The starting design is a 72-residue minibinder that sits against a thioesterase from Acuticoccus, pairing its third strand with a strand of the target. Its first helix and its tail rest on the surface nearby. Every structure and binding outcome here is computed, and none is measured.

Target sequence: MRPPPSRLSDYPLSETFTTRWADNDIYGHINNAAYYGFIDTAVNRFMIARAGIDIHSGPVIALVVETGCRYHAPLSFPQDVVVALKVARIGNSSVTWHAGLFEAPTEEGATAAAEAHFTHVLVDRDTRRPAAWPDRMRDALASAMA

Starting binder: QDSMEDLDRYLWDIRIRHAAIELPEGTVLSRTFDLGDGIALTVTAEVEDGALTIRQDYRPTDPNVADFDYDD

Co-folded model of the target and the binder:
């Protein structure tokens, strides 16, 4: 039996995004590209602000190598969307984020409308070869584990 | 036909077809897009227990280039 979708309280981090008319498909549901964009933005905001990646001139960058998203229930414009994040795994040069998407505001006891994972690899900016997490960056990621 | 626009349209189509009940339980679809700069993206869509899952795997386009050797 598949476990039920996660709840907002399962995540140490969250961010609310406004949606746009263009995010809806013809059935009135936010398309998966918009979900990807919300999650990607939330992850990268953490990486810049908390892990300290210098996207303009730093020696390392994080590249996405794998994502997955499972859709349990639709979300729709004009509702805002909550992206909830946790770090599920930290490797030598990789990190796997789990995300849950919820309508905003999120009702007590609500389960995620969608659940995703994003795996990023830290690489040397110039060579694109994997690089180990510096201690500061690893510590930041660990602070978001759940 | 390997542009980000083509990818966005494909992903949107999958969601629409699932909502229209045109993707039955057990469906597995896969398609690869060339994103440029030596990167290919394989998109896999699957319907299981009534829910759609979309996975995206990024790989070098040159088969002789090793995949990312991370966490070793």
């Amino acid at each position: 039996m598949r476990p039920p979708p996660s709840r907002l309280s399962d995540y140490p981090l969250s961010e609310t995004f406004t949606t746009r008319w263009a995010d809806n498909d013809i059935y009135g549901h936010i398309n998966n590209a918009a979900y990807y964009g919300f999650i990607d933005t939330a992850v990268n905001r953490f990486m810049i602000a908390r892990a300290g990646i210098d996207i303009h001139s730093g020696p390392v960058i994080a590249l996405v190598v794998e994502t997955g998203c499972r859709y349990h229930a639709p979300l729709s414009f004009p509702q805002d969307v909550v992206v909830a994040l946790k770090v599920a795994r930290i490797g030598n040069s990789s990190v796997t984020w789990h995300a849950g998407l919820f309508e905003a505001p999120t009702e007590e006891g609500a389960t995620a409308a969608a659940e995703a994972h994003f795996t990023h690899v830290l690489v040397d900016r110039d060579t694109r070869r994997p690089a180990a997490w510096p201690d500061r960056m690893r510590d930041a990621l660990a602070s978001a584990m759940a | 036909q390997d542009s980000m626009e083509d990818l966005d349209r494909y992903l949107w189509d999958i969601r629409i077809r699932h909502a229209a009940i045109e993707l039955p339980e057990g469906t597995v679809l896969s398609r690869t897009f060339d994103l440029g700069d030596g990167i290919a993206l394989t998109v896999t869509a699957e319907v299981e227990d009534g829910a759609l899952t979309i996975r995206q795997d990024y790989r070098p386009t040159d088969p002789n280039v090793a995949d990312f050797d991370y966490d070793d």

Along the paired strands, binder L52, I54, Q56 and Y58 make backbone hydrogen bonds to target Y71, C69, T67 and V65. The binder's helix lies over the target stretch from D25 to N32, and its tail reaches target G91 through S94.

## W12Q + A66T

If we were choosing a variant to order, would W12Q + A66T bind better or worse than the start? Better, according to the prediction. In the binder's helix, W12 rests against target D25 and N31, while Q12 finds no steady partner in this model. Loop position 66 has none before or after. The contacts don't explain the gain, and neither replacement can be credited alone. Both are carried forward.

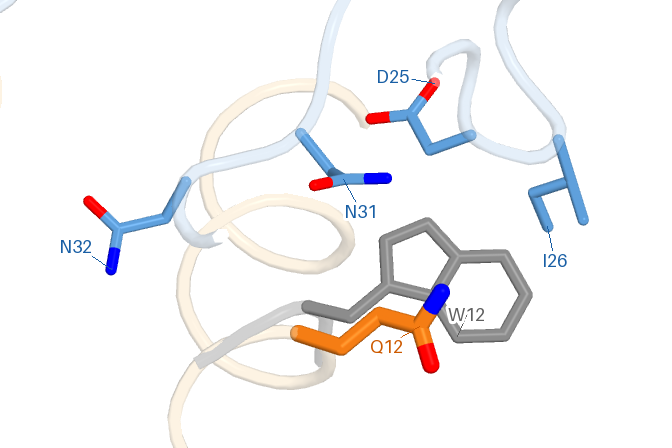
W12Q, with the old side chain in gray, the new one in orange, and target D25, I26, N31 and N32 in blue. Each close-up shows one of several predicted models, with close polar atoms joined by dashes; the text counts only contacts that most of the models share.

## D67I

How would binding shift if the binder took on D67I? It is predicted to strengthen greatly. The aspartate, in the tail loop, only grazes target R128, R129 and P130. Isoleucine settles against target L63, and neighboring binder T66 now touches R129 and hydrogen-bonds to the backbone of R128. A nonpolar side chain probably suits this greasy patch better than a charge that prefers water. The replacement stays.

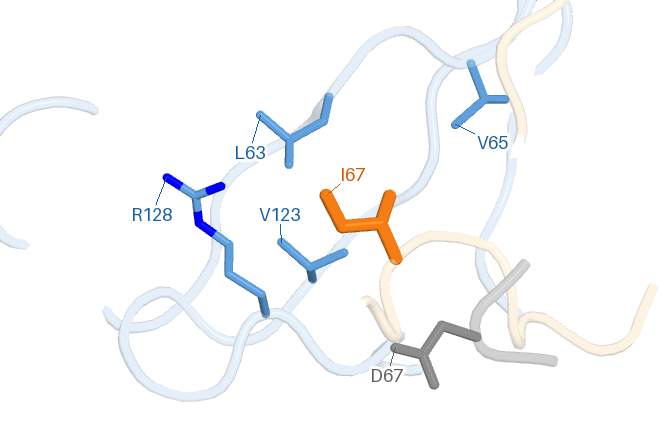
D67I, with the old binder laid onto the new pose, near target L63, V65, V123 and R128.

## R15I

Is R15I bad news for binding? Yes, predicted binding suffers. From the helix, R15 lies against target Y71 and hydrogen-bonds to the backbone of target I30. Isoleucine touches Y71 and target N32 but has no side-chain donor for that bond, which is the likely cost. R15 is kept.

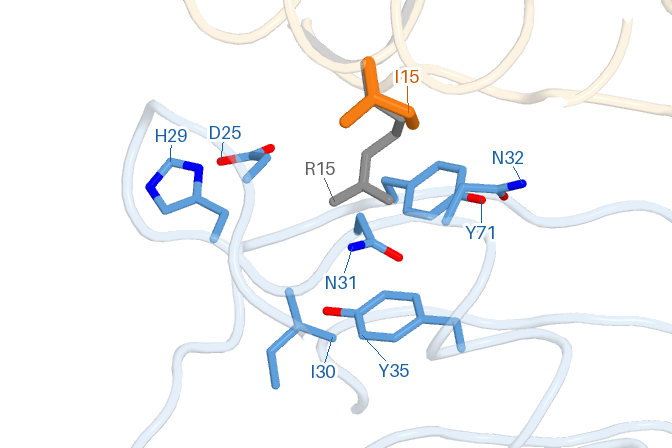
R15I among target residues including I30, N32 and Y71.

## Y58V

Does Y58V make the binder stickier? No, it is modelled as less sticky. On the paired strand, Y58 covers target V64 and V65. Valine keeps the backbone pairing and the V65 contact but falls short of V64. Although valine generally suits strands, the ring's reach seems to matter more here, and Y58 remains.

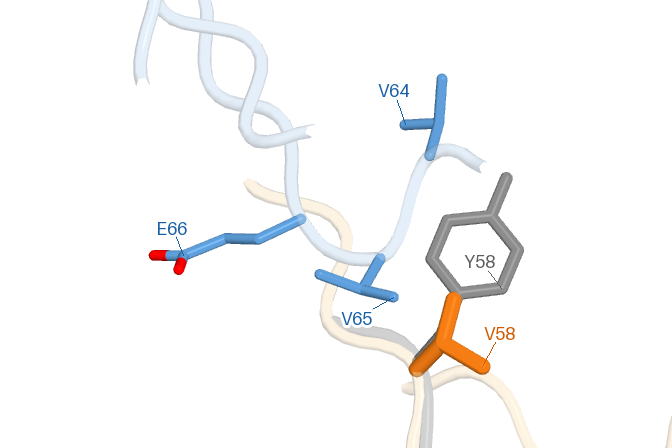
Y58V opposite target V64, V65 and E66.

## D57V

Is the D57V variant likely to gain or lose affinity? It is expected to gain. Strand pairing puts binder D57 close to target E66, negative beside negative. Valine rests against E66 instead, and in this model binder R55 forms a salt bridge with that glutamate. Relief from repulsion is a plausible cause, perhaps helped by valine's preference for strands. D57V joins the best design so far.

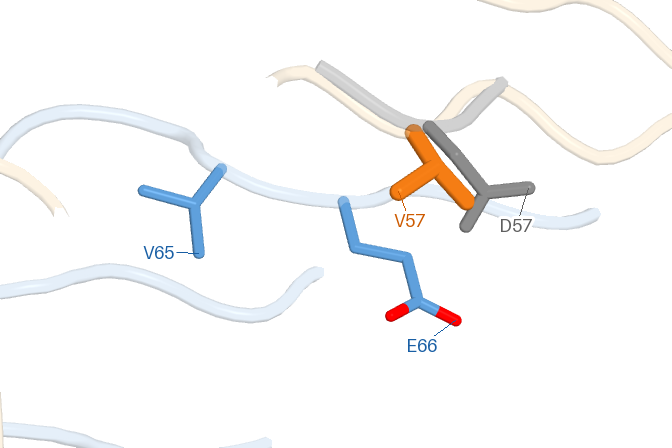
D57V beside target V65 and E66.

## L11A

Would L11A be a better or worse binder to order than the best design so far? Better: computed binding improves. Leucine and alanine both merely brush target N32 from the helix, so local contacts offer no explanation. Farther away, binder I67 picks up target R128 and binder D71 forms a salt bridge with target R89, while binder T66 loses its bond to R128. The effect may be indirect. L11A is carried forward.

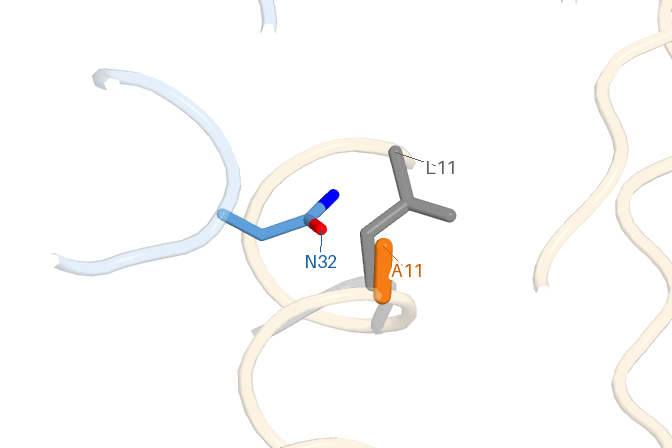
L11A near target N32.

## Q56R

What would Q56R do to binding? The prediction is that it would weaken. Both residues pair with the backbone of target T67, and arginine adds contact with target Y36. Elsewhere the helix gains hydrogen bonds to target N32, while binder D71 lets go of target R89, G91 and N92. These mixed changes give no clear reason for the drop. Q56 stays.

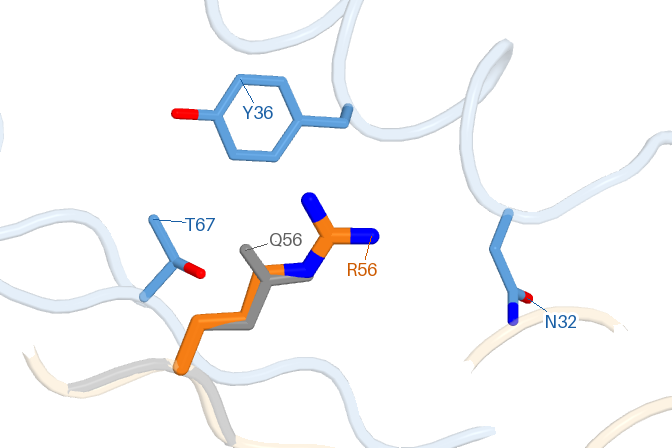
Q56R with target N32, Y36 and T67.

## E48D

Does E48D spell trouble for binding? No, it is predicted to be neutral. On the binder's second strand, E48 makes salt bridges with target R2 and R70. The shorter aspartate loses the bridge to R70, but keeps the one to R2 and a backbone hydrogen bond to R70. That appears sufficient, though with no gain the design retains E48.

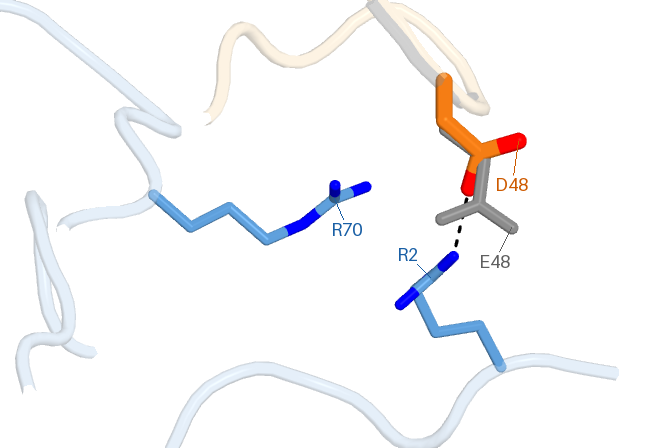
E48D beside target R2 and R70.

## I21G

Is the binder any stickier with I21G? No, it is about equally sticky in the model. This loop position after the helix makes no lasting target contact as either isoleucine or glycine, which may be why its side chain is dispensable. The replacement is not adopted.

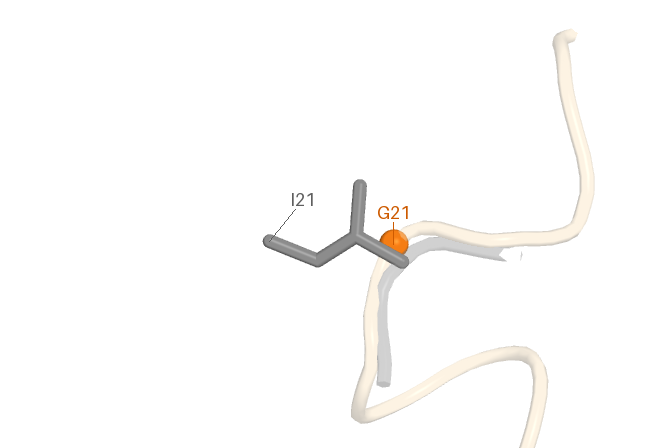
I21G, with no target residue close enough to be drawn.

## R59S

Should we expect R59S to gain or lose affinity? Probably neither, as predicted affinity holds. Position 59 lies on the third strand just past the paired stretch, and neither arginine nor serine steadily engages the target. Its charge seems to contribute little. R59 is left in place.

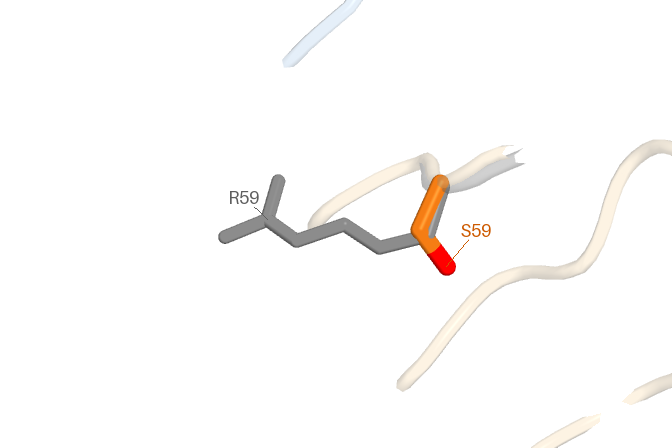
R59S, with no target residue within drawing range.

## I21G + E48D

If we ordered I21G + E48D, would it bind better or worse? Neither, since the computed result is about the same. Binder G21 again has no steady partner, and D48 again keeps the salt bridge to target R2 while giving up the one to R70. Replacements that are neutral separately stay neutral together here, and the best design so far is unchanged.

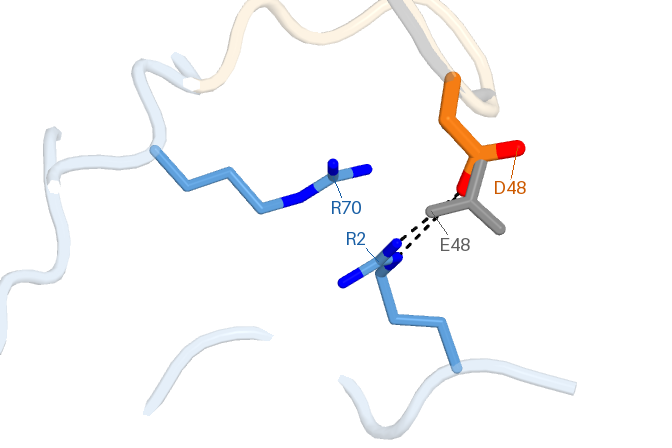
E48D in the combined variant, with target R2 and R70.

## A51M + R55Q

Which way would binding move with A51M + R55Q? It is predicted to weaken sharply. Both sit on the third strand. Binder A51 touches only target R70, whereas methionine also reaches target R2 and H72. Binder Q55 keeps arginine's contact with target G68 and adds a hydrogen bond to E66.

Meanwhile the helix loses ground: binder I16 parts from target D25 and I26, and binder A19 from Y27. The new strand contacts may come at the expense of the overall fit, though this variant cannot separate the two replacements. Neither is kept.

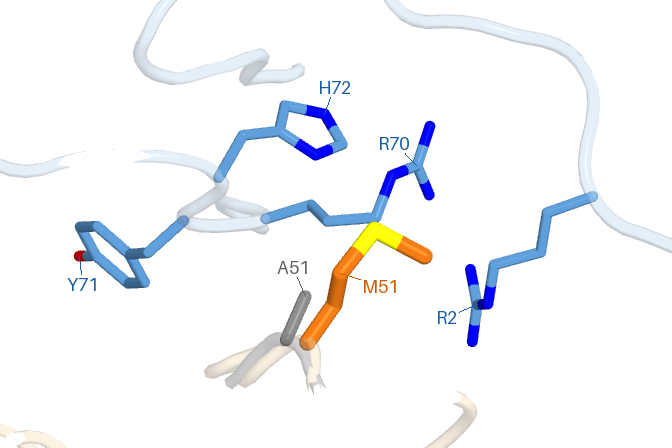
A51M among target R2, R70, Y71 and H72.

## L52T

Is L52T bad news at this interface? Yes, modelled binding suffers badly. Binder L52 both pairs with the backbone of target Y71 and presses its side chain against that residue. Smaller, more polar threonine preserves only the pairing, and binder Q12 loses the contacts it has by now made with target D25, N31 and N32. Leucine's nonpolar bulk probably helps seat both strand and helix, and it stays.

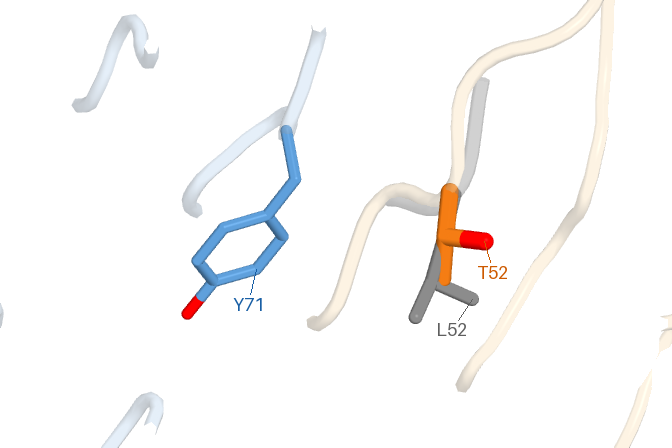
L52T next to target Y71.

## R55H

Does R55H give a stickier binder? No, predicted stickiness is much the same. Histidine lies against target G68 just as arginine does, so this strand position does not appear to need a long, positively charged side chain. The design keeps R55.

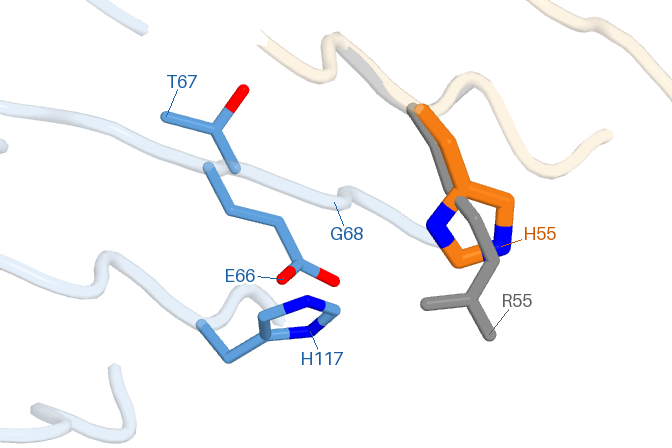
R55H with target E66, T67, G68 and H117.

## Y70F

Is affinity likely to rise or fall with Y70F? It is expected to hold. In the binder's tail, either ring nestles against target V65, S94, V121 and P130. Phenylalanine lacks only the hydroxyl, which suggests that the ring does the work. Y70 is retained.

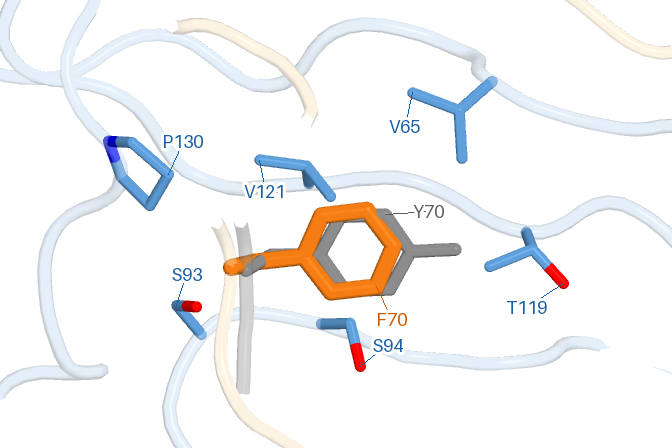
Y70F among target residues including V65, S94, V121 and P130.

## A51F

As a candidate to order, does A51F bind better or worse than the best design so far? Worse: predicted binding drops. Phenylalanine keeps alanine's contact with target R70 and adds target H72, but binder T53 loses its hydrogen bond to R70. Together with the earlier methionine variant, this suggests that bulk at position 51 disturbs the fit around it. A51 stays.

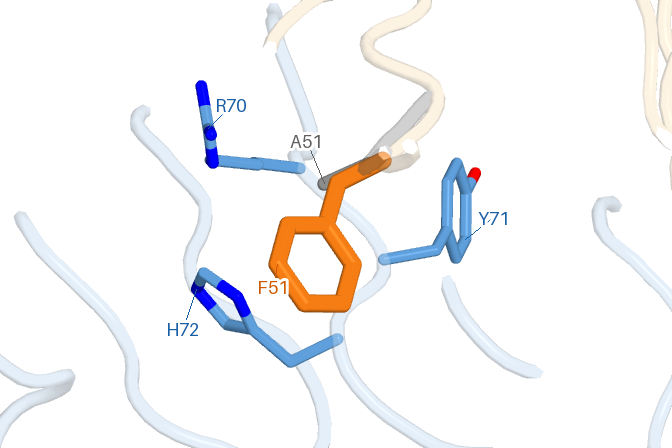
A51F beside target R70, Y71 and H72.

## I67V

How would binding respond to I67V? By the prediction, it would hardly shift. Binder I67 touches target L63 and R128. Valine keeps L63, meets target V121 and V123, and makes a backbone hydrogen bond with R128. Either branched, nonpolar residue seems to satisfy this patch, and I67 remains.

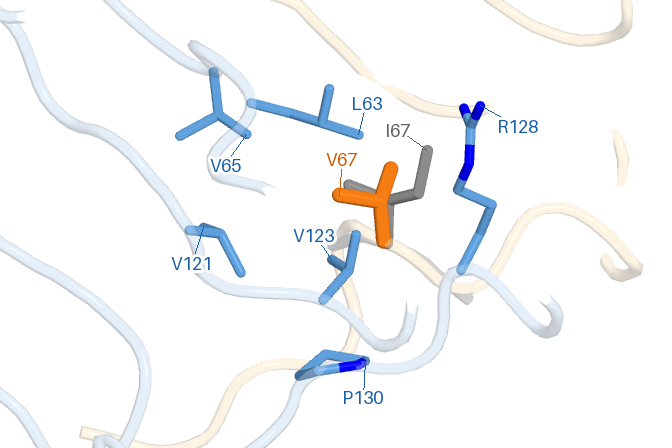
I67V near target residues including L63, V121, V123 and R128.

## D71A

Does D71A hurt binding? No, the computed effect is neutral. Near the binder's end, D71 has a salt bridge to target R89, contact with G91, and hydrogen bonds to N92, S93 and S94. Alanine only skims N92 and S93, but binder D72 takes over the bridge to R89. That may compensate, and exposed hydrogen bonds often add little because water offers alternatives. D71 is kept.

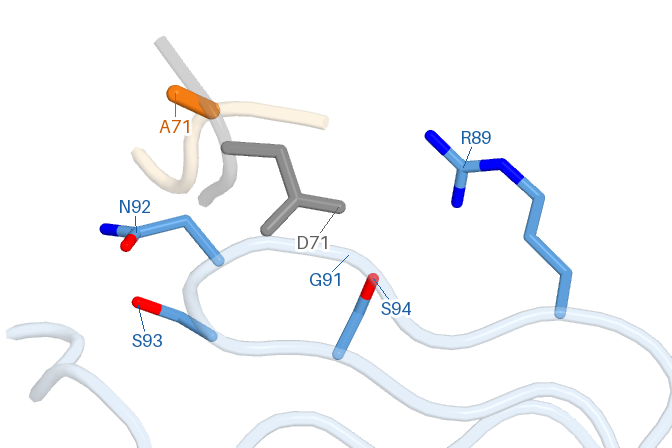
D71A with target R89, G91, N92, S93 and S94.

## The design and its target

The best design overall carries W12Q + A66T + D67I + D57V + L11A and is predicted, with a confidently modelled interface, to bind far better than the start.

Its sequence: QDSMEDLDRYAQDIRIRHAAIELPEGTVLSRTFDLGDGIALTVTAEVEDGALTIRQVYRPTDPNVTIFDYDD

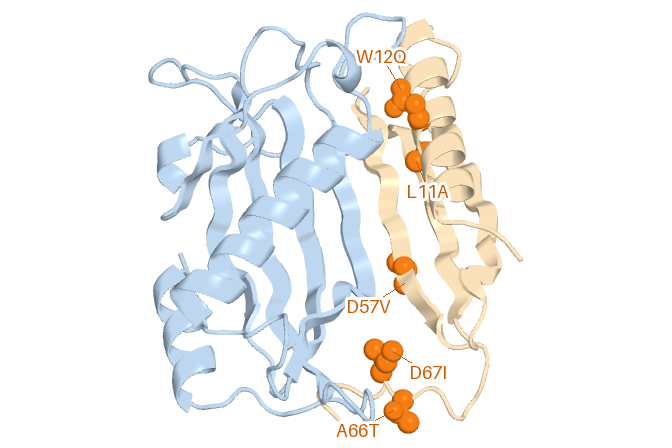
The whole final complex, with the target in pale blue, the binder in pale orange, and side chains that differ from the start as orange spheres.

The predictions favor a binder that pairs a strand along target V65 through Y71 and supports it with well-fitted side chains. That means leucine at binder position 52 against target Y71, a small residue at 51, an uncharged valine at 57 beside target E66, and a ring at 58 that reaches target V64. In the helix, they favor arginine at 15, which bonds to the target backbone, and alanine over leucine at 11. In the tail, they favor isoleucine or valine at 67 against target L63, and accept tyrosine or phenylalanine at 70.

Binder positions 21, 48, 59 and 71 tolerate the replacements tried, and 55 accepts histidine. The choices to avoid, as far as the predictions go, are aspartate at 57 or 67, bulk at 51, arginine at 56, and shorter side chains that give up the contacts made at 15, 52 and 58.